# Shaping a minibinder against a Caenorhabditis BOD1/SHG1 domain protein

The target, a BOD1/SHG1 domain-containing protein from Caenorhabditis: MIVSQRNCHTENKRMSGSLVDERSIVAKVDMELKKGGTFDKLRKKATEHIKESELLQRIEKETLQKVDEIMESFSNISKEEIQRKLREYISSNHQMRNDINRQTRIELDKSWVQDTLKEEIEEKVTKQLEDMV

The starting design, a 91-residue minibinder: MSLKEVKEVLEENLENLPEAQKAFIKDLLEEAEAAEKGEDEEEVEKAVEKVLRYYKNIAKLVKKAPKKALKKAKESLFDYLVIKGPFSFLN

The site is long and mostly helical. The start of binder helix 2 meets target L129, E130 and V133. Binder helix 3 runs from target L19 past V125, I121, F39 and L108, and the binder's tail loop reaches target I50, L56 and I59.

Every structure here is a computed model, and every effect on binding is estimated from those models, not measured. Replacements are always in the binder, and each mutant is built on and compared with the current lead, initially the starting design.

## Helices 2 and 3 along the target

The first mutant is Q21→R + K74→P. Q21 hydrogen-bonds to the backbone of target L129 and rests against L129 and V133, while K74 pairs with target D109 and touches Q114. The combination is predicted to impair binding severely. The binder adopts a different pose, with R21 pairing with target E122 and P74 against target T104. Proline cannot donate a backbone hydrogen bond and may distort helix 3, though this mutant does not separate the two replacements.

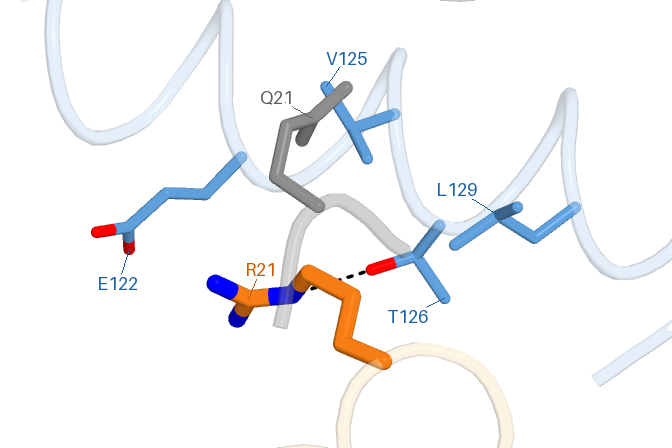
Q21→R near target E122, V125, T126 and L129, with the old binder laid onto the new pose; the old side chain is gray, the new one orange and target residues blue. The close-ups each come from a single predicted structure, whose polar contacts are dashed; the text follows the consensus of the predictions, so the two can differ.

K68→N + V82→L alters a salt bridge to target E22 and a contact with target I100 and T104. Predicted binding is essentially unchanged. N68 hydrogen-bonds to E22, perhaps standing in for the salt bridge, and L82 only grazes its neighbors.

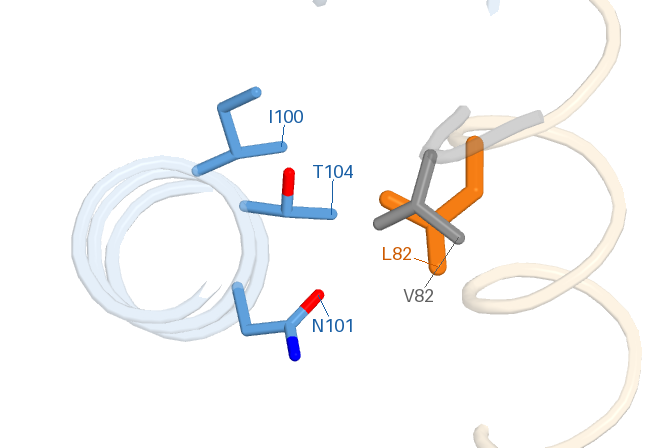
V82→L beside target I100, N101 and T104.

Q21→R + K50→V again replaces the glutamine at target L129, along with a lysine that has no steady partner. This pair is predicted to improve binding and becomes the current lead. R21 hydrogen-bonds to the backbone of target L129 and M132, V50 meets target R14, and the backbone of binder E19 and A20 now bonds to target E130. Better anchoring of helix 2 may explain the gain, but neither replacement can take sole credit. Since arginine is acceptable here, proline is the likelier cause of the earlier setback.

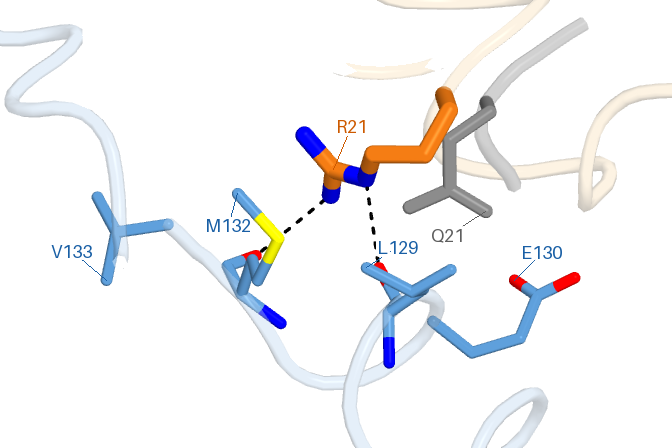
Q21→R beside target L129, E130, M132 and V133.

## Helix 3 and the tail loop

L70→T shortens a side chain lying against target L117, K118 and I121. The predicted effect on binding is negligible. T70 just brushes I121, so the leucine's packing seems dispensable.

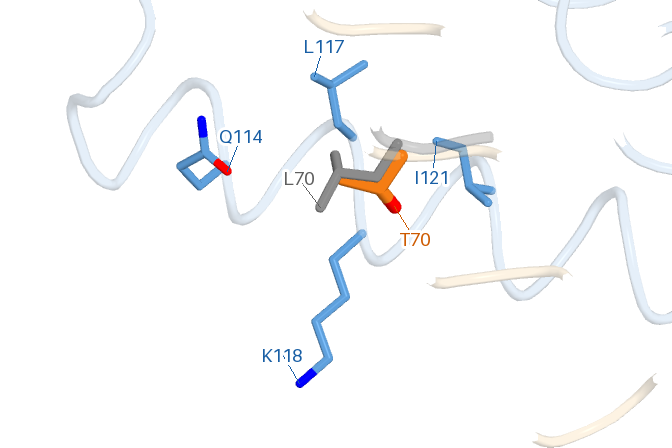
L70→T facing target Q114, L117, K118 and I121.

In E43→R + F89→Y, the glutamate starts out paired with target R14, and the phenylalanine lies on target L56 and E60. Binding is predicted to hold steady. Binder R43 finds no lasting partner and Y89 makes only light contact, suggesting that neither original interaction contributes much.

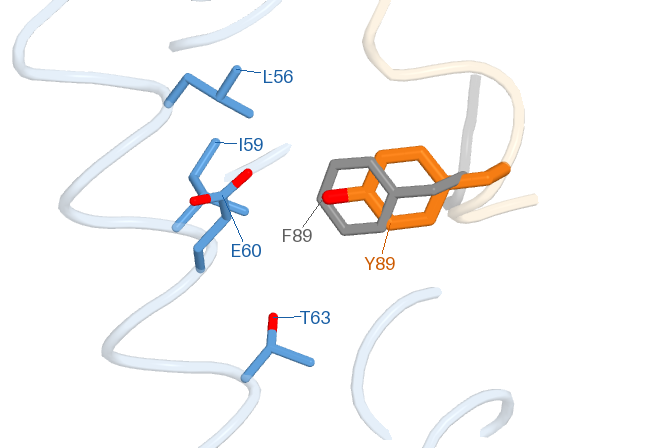
F89→Y near target L56, I59, E60 and T63.

## The middle of helix 3

Y54→W + A65→N enlarges a tyrosine resting on target L19 and an alanine that skims target E22, I25, V26 and V125. Together they are predicted to impair binding greatly. W54 still meets L19 and N65 presses against I25 and V125, but helix 2 loses its backbone bonds to target E130. A polar amide among hydrophobic side chains could be costly, as could the larger ring.

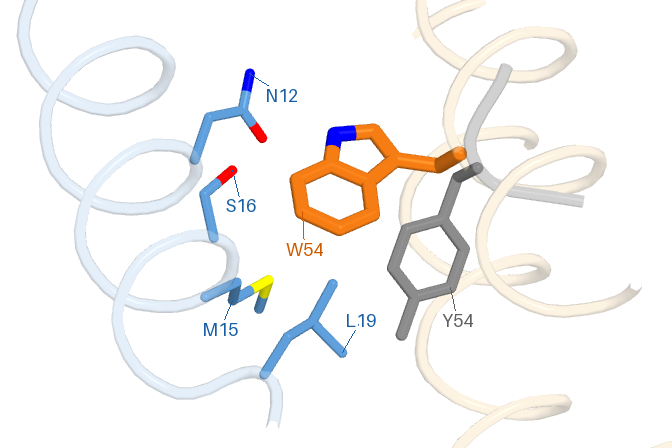
Y54→W near target N12, M15, S16 and L19, with the old binder laid onto the new pose.

L61→E + A69→F replaces a leucine touching target E22, I25 and L129 and an alanine touching target V26 and I121. A large loss of binding is predicted. The pose shifts, leaving E61 loosely near target S18, L19 and V20, and binder P18 lets go of target L129 and E130. F69 reaches target I25, V26, V29, I121 and V125, showing that more contacts need not mean a better design. Its bulk may wedge the chains apart, or the new carboxylate may be repelled by E22.

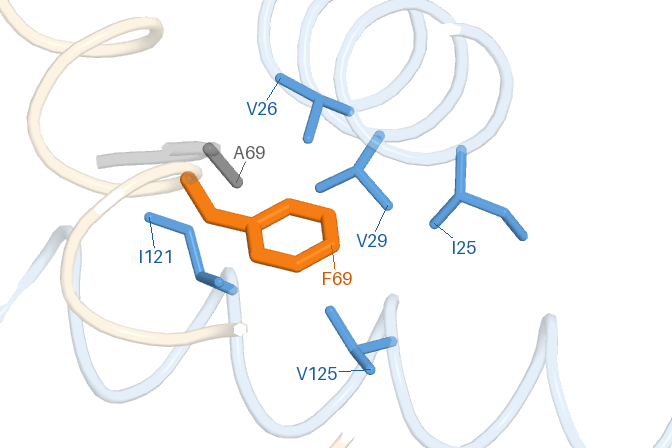
A69→F among target I25, V26, V29, I121 and V125.

A73→I enlarges the residue next to target F39. Modelled binding stays about level. I73 reaches target D30, L33 and L117, so there appears to be room for a branched side chain, though no clear reward.

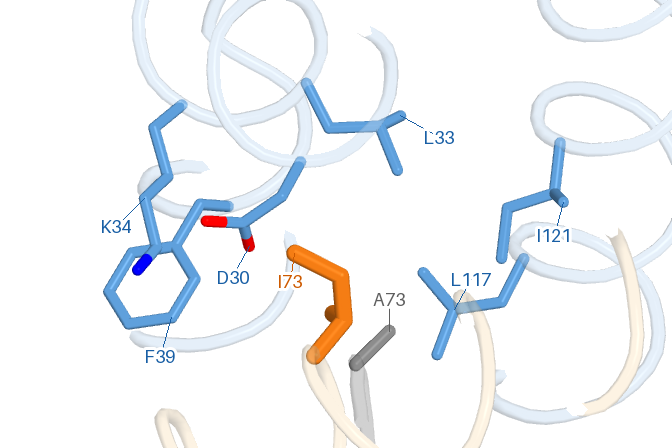
A73→I with target D30, L33, K34, F39, L117 and I121.

F78→W changes the ring lying across target N101, T104, R105 and L108. It is predicted neither to improve nor to impair binding. Tryptophan keeps the same partners, which suggests that phenylalanine already covers the useful surface.

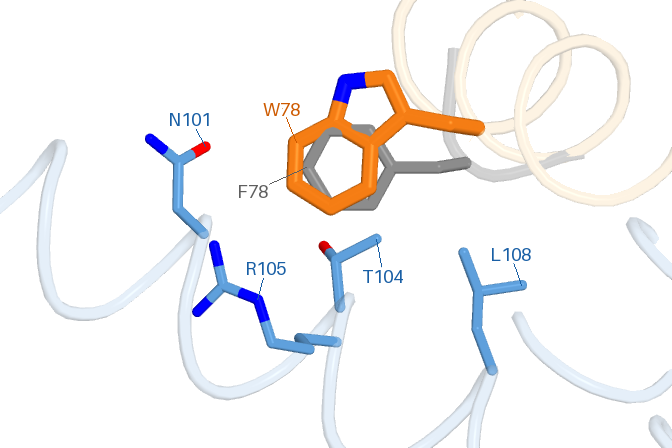
F78→W against target N101, T104, R105 and L108.

N57→Y replaces an asparagine beside target L19. Little change in binding is expected. Y57 stays on L19 and hydrogen-bonds to the backbone of target V20, but asparagine makes that bond in other models, so the ring may add little.

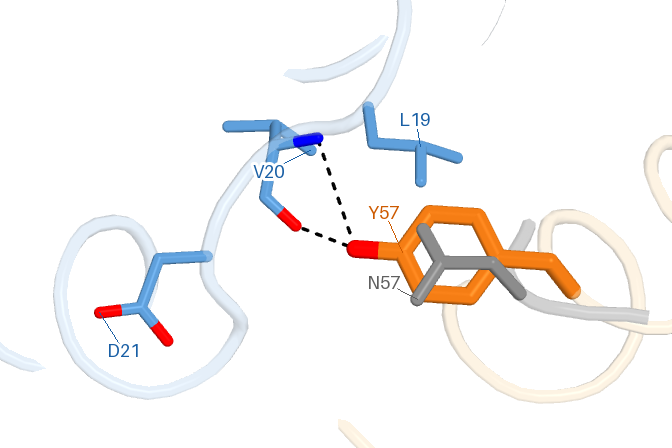
N57→Y beside target L19, V20 and D21.

## The loops and the ends of the site

D40→S + P86→D changes one loop residue with no steady target contact and another that sits on target T47 and I50. Predicted binding remains comparable. S40 also stays clear of the target, and D86 retains only a faint contact with T47. This edge may be exposed enough to accept a charge.

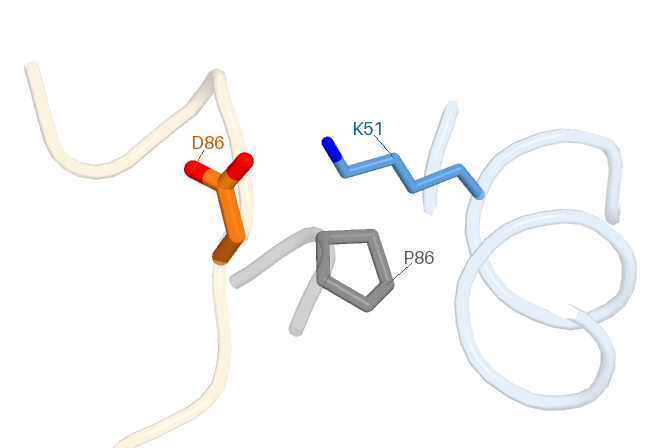
P86→D near target K51, with the old binder laid onto the new pose.

F89→L removes the ring from target L56 and E60. Binding is predicted to be much the same. L89 makes no lasting contact, further evidence that this position is peripheral.

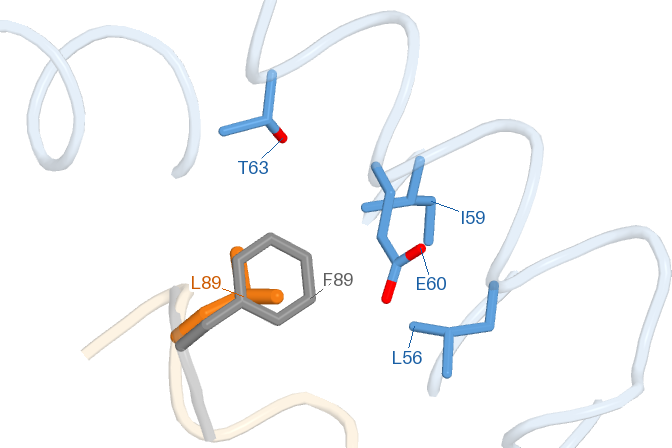
F89→L near target L56, I59, E60 and T63.

K60→E + F89→T reverses a charge that just reaches target E22 and puts a small polar residue in place of the same ring. The models show no appreciable change in binding. Neither new side chain holds on to the target, so both probably face mainly solvent.

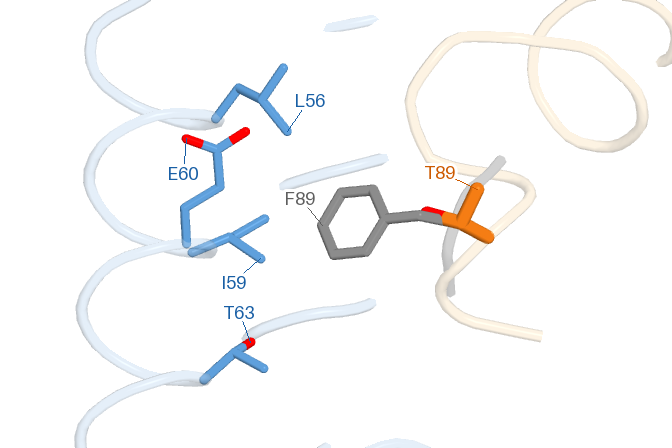
F89→T near target L56, I59, E60 and T63.

P66→N replaces a helix 3 proline nestled against target E122 and V125. This is predicted to impair binding. N66 keeps E122 but loses V125, and binder R21 loses its hold on target L129. The proline may supply both a nonpolar surface and a local backbone shape that keeps nearby contacts aligned.

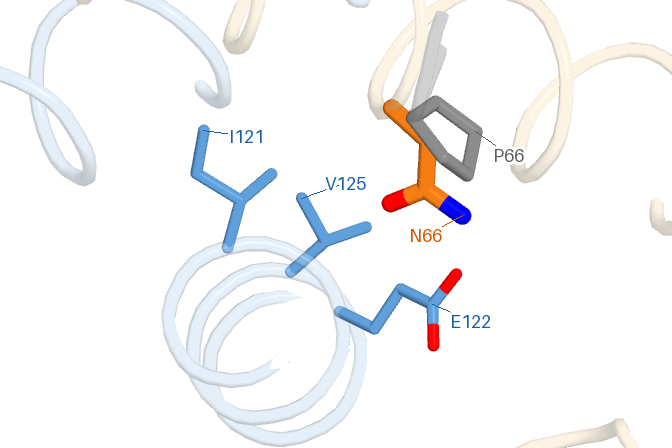
P66→N beside target I121, E122 and V125.

F87→M replaces a ring surrounded by target I50, L55, L56, I59 and I100. The prediction for binding hardly moves. M87 ends up loosely beside target R87 and I90, while binder F89 moves onto target T47 and I50. The tail apparently compensates by rearranging.

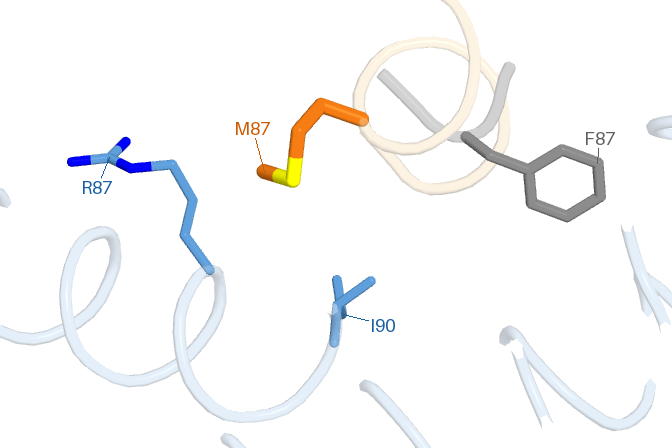
F87→M near target R87 and I90, with the old binder laid onto the new pose.

## The start of helix 2 and the end of helix 3

R21→N shortens the residue that bonds to the backbone of target L129 and M132. The replacement is predicted to improve binding, and this mutant becomes the current lead. N21 keeps the L129 bond and gives up M132, while binder F24 regains target V133 and binder Y54 shifts from target L19 to M15. A compact amide may make the same backbone bond at a lower cost in flexibility and let its neighbors settle.

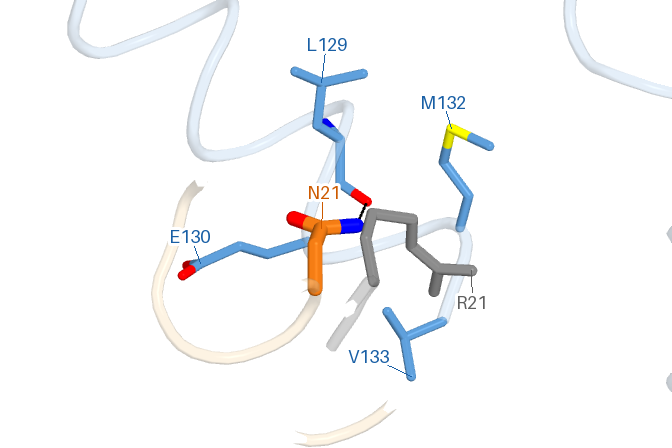
R21→N beside target L129, E130, M132 and V133.

L77→D puts a charge where leucine sits among target F39, L42, R43 and L108. It is predicted to impair binding. The pose shifts, and D77 keeps F39 and pairs with target K34, but also lies near the like charge of target D30. The new salt bridge probably cannot repay the lost hydrophobic packing.

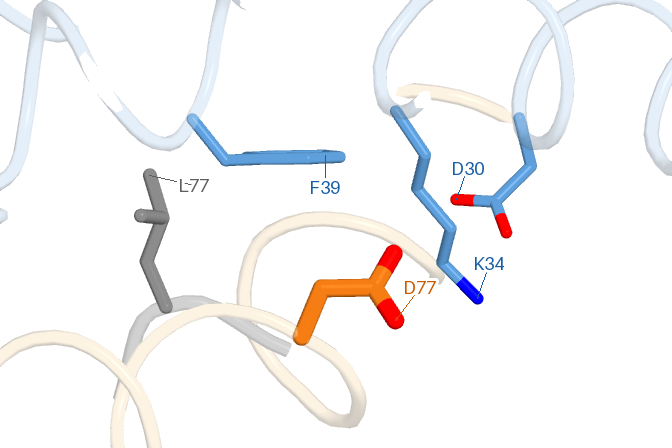
L77→D near target D30, K34 and F39, with the old binder laid onto the new pose.

L70→A + K72→Q trims the leucine on target L117, K118 and I121 and neutralizes a lysine touching target D30. Computed binding is about as before. A70 scarcely reaches I121, while Q72 lies on target V26 and D30. As with threonine, a smaller residue at 70 seems tolerated.

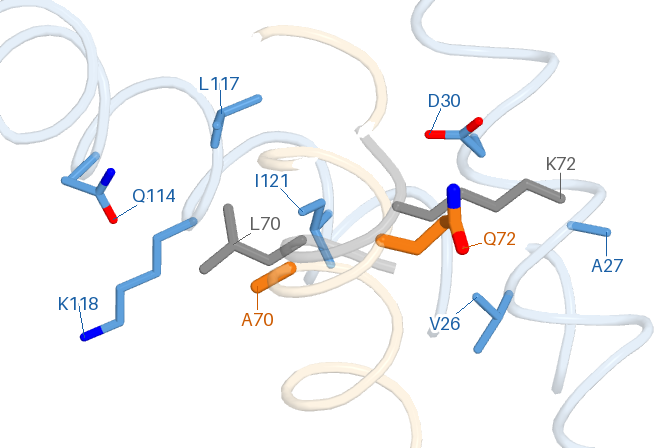
L70→A + K72→Q with target V26, D30, L117, K118 and I121.

Y80→H + F89→P replaces a tyrosine hydrogen-bonded to target R43 and the ring on target L56, I59 and E60. No real difference in binding is predicted. H80 turns to target F39 and P89 meets target R97, so both positions seem able to trade partners.

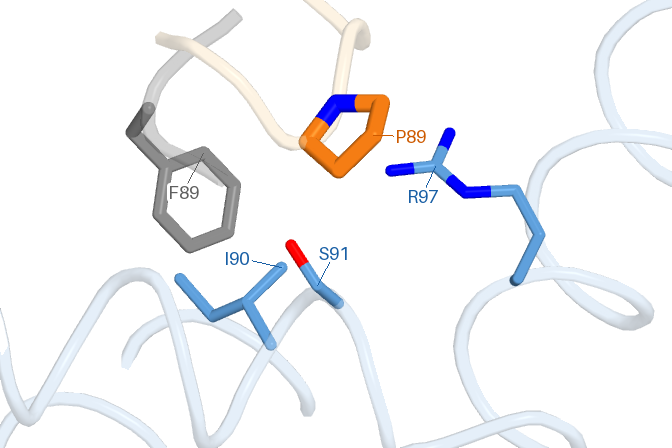
F89→P near target I90, S91 and R97.

## The whole interface

The best design carries Q21→N + K50→V relative to the start. It has a confidently modelled interface and is predicted to improve binding greatly. V50 shows no steady target contact in this model, and its own contribution remains unresolved.

The final sequence: MSLKEVKEVLEENLENLPEANKAFIKDLLEEAEAAEKGEDEEEVEKAVEVVLRYYKNIAKLVKKAPKKALKKAKESLFDYLVIKGPFSFLN

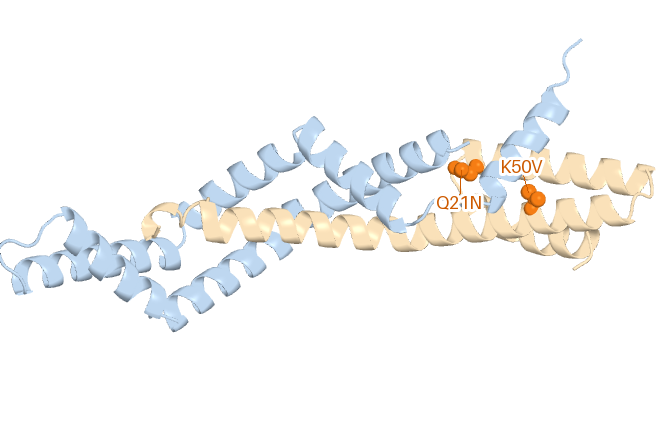
The final complex, with the target pale blue, the binder pale orange and the side chains that differ from the start as orange spheres.

The predictions favor a binder whose helix 2 is anchored at the target's C-terminal end, with backbone bonds from binder 19 and 20 to target E130. At binder 21 they prefer asparagine to arginine for bonding to the backbone of target L129. Along helix 3, they favor proline at 66 against target V125 and hydrophobic leucine at 77 against target F39, L42 and L108.

Binder Y54, L61, A65, A69 and K74 are also worth keeping, although the evidence comes only from paired replacements. An aromatic residue suits binder 78, and the untested L81 and L90 fill out the hydrophobic contact. Binder 70, 73, 87 and especially 89 accept substitutions with little predicted effect.

The models argue against aspartate at binder 77 and asparagine at 66. Less certainly, they also warn against proline at 74, a charge at 61, and larger side chains at 54, 65 or 69.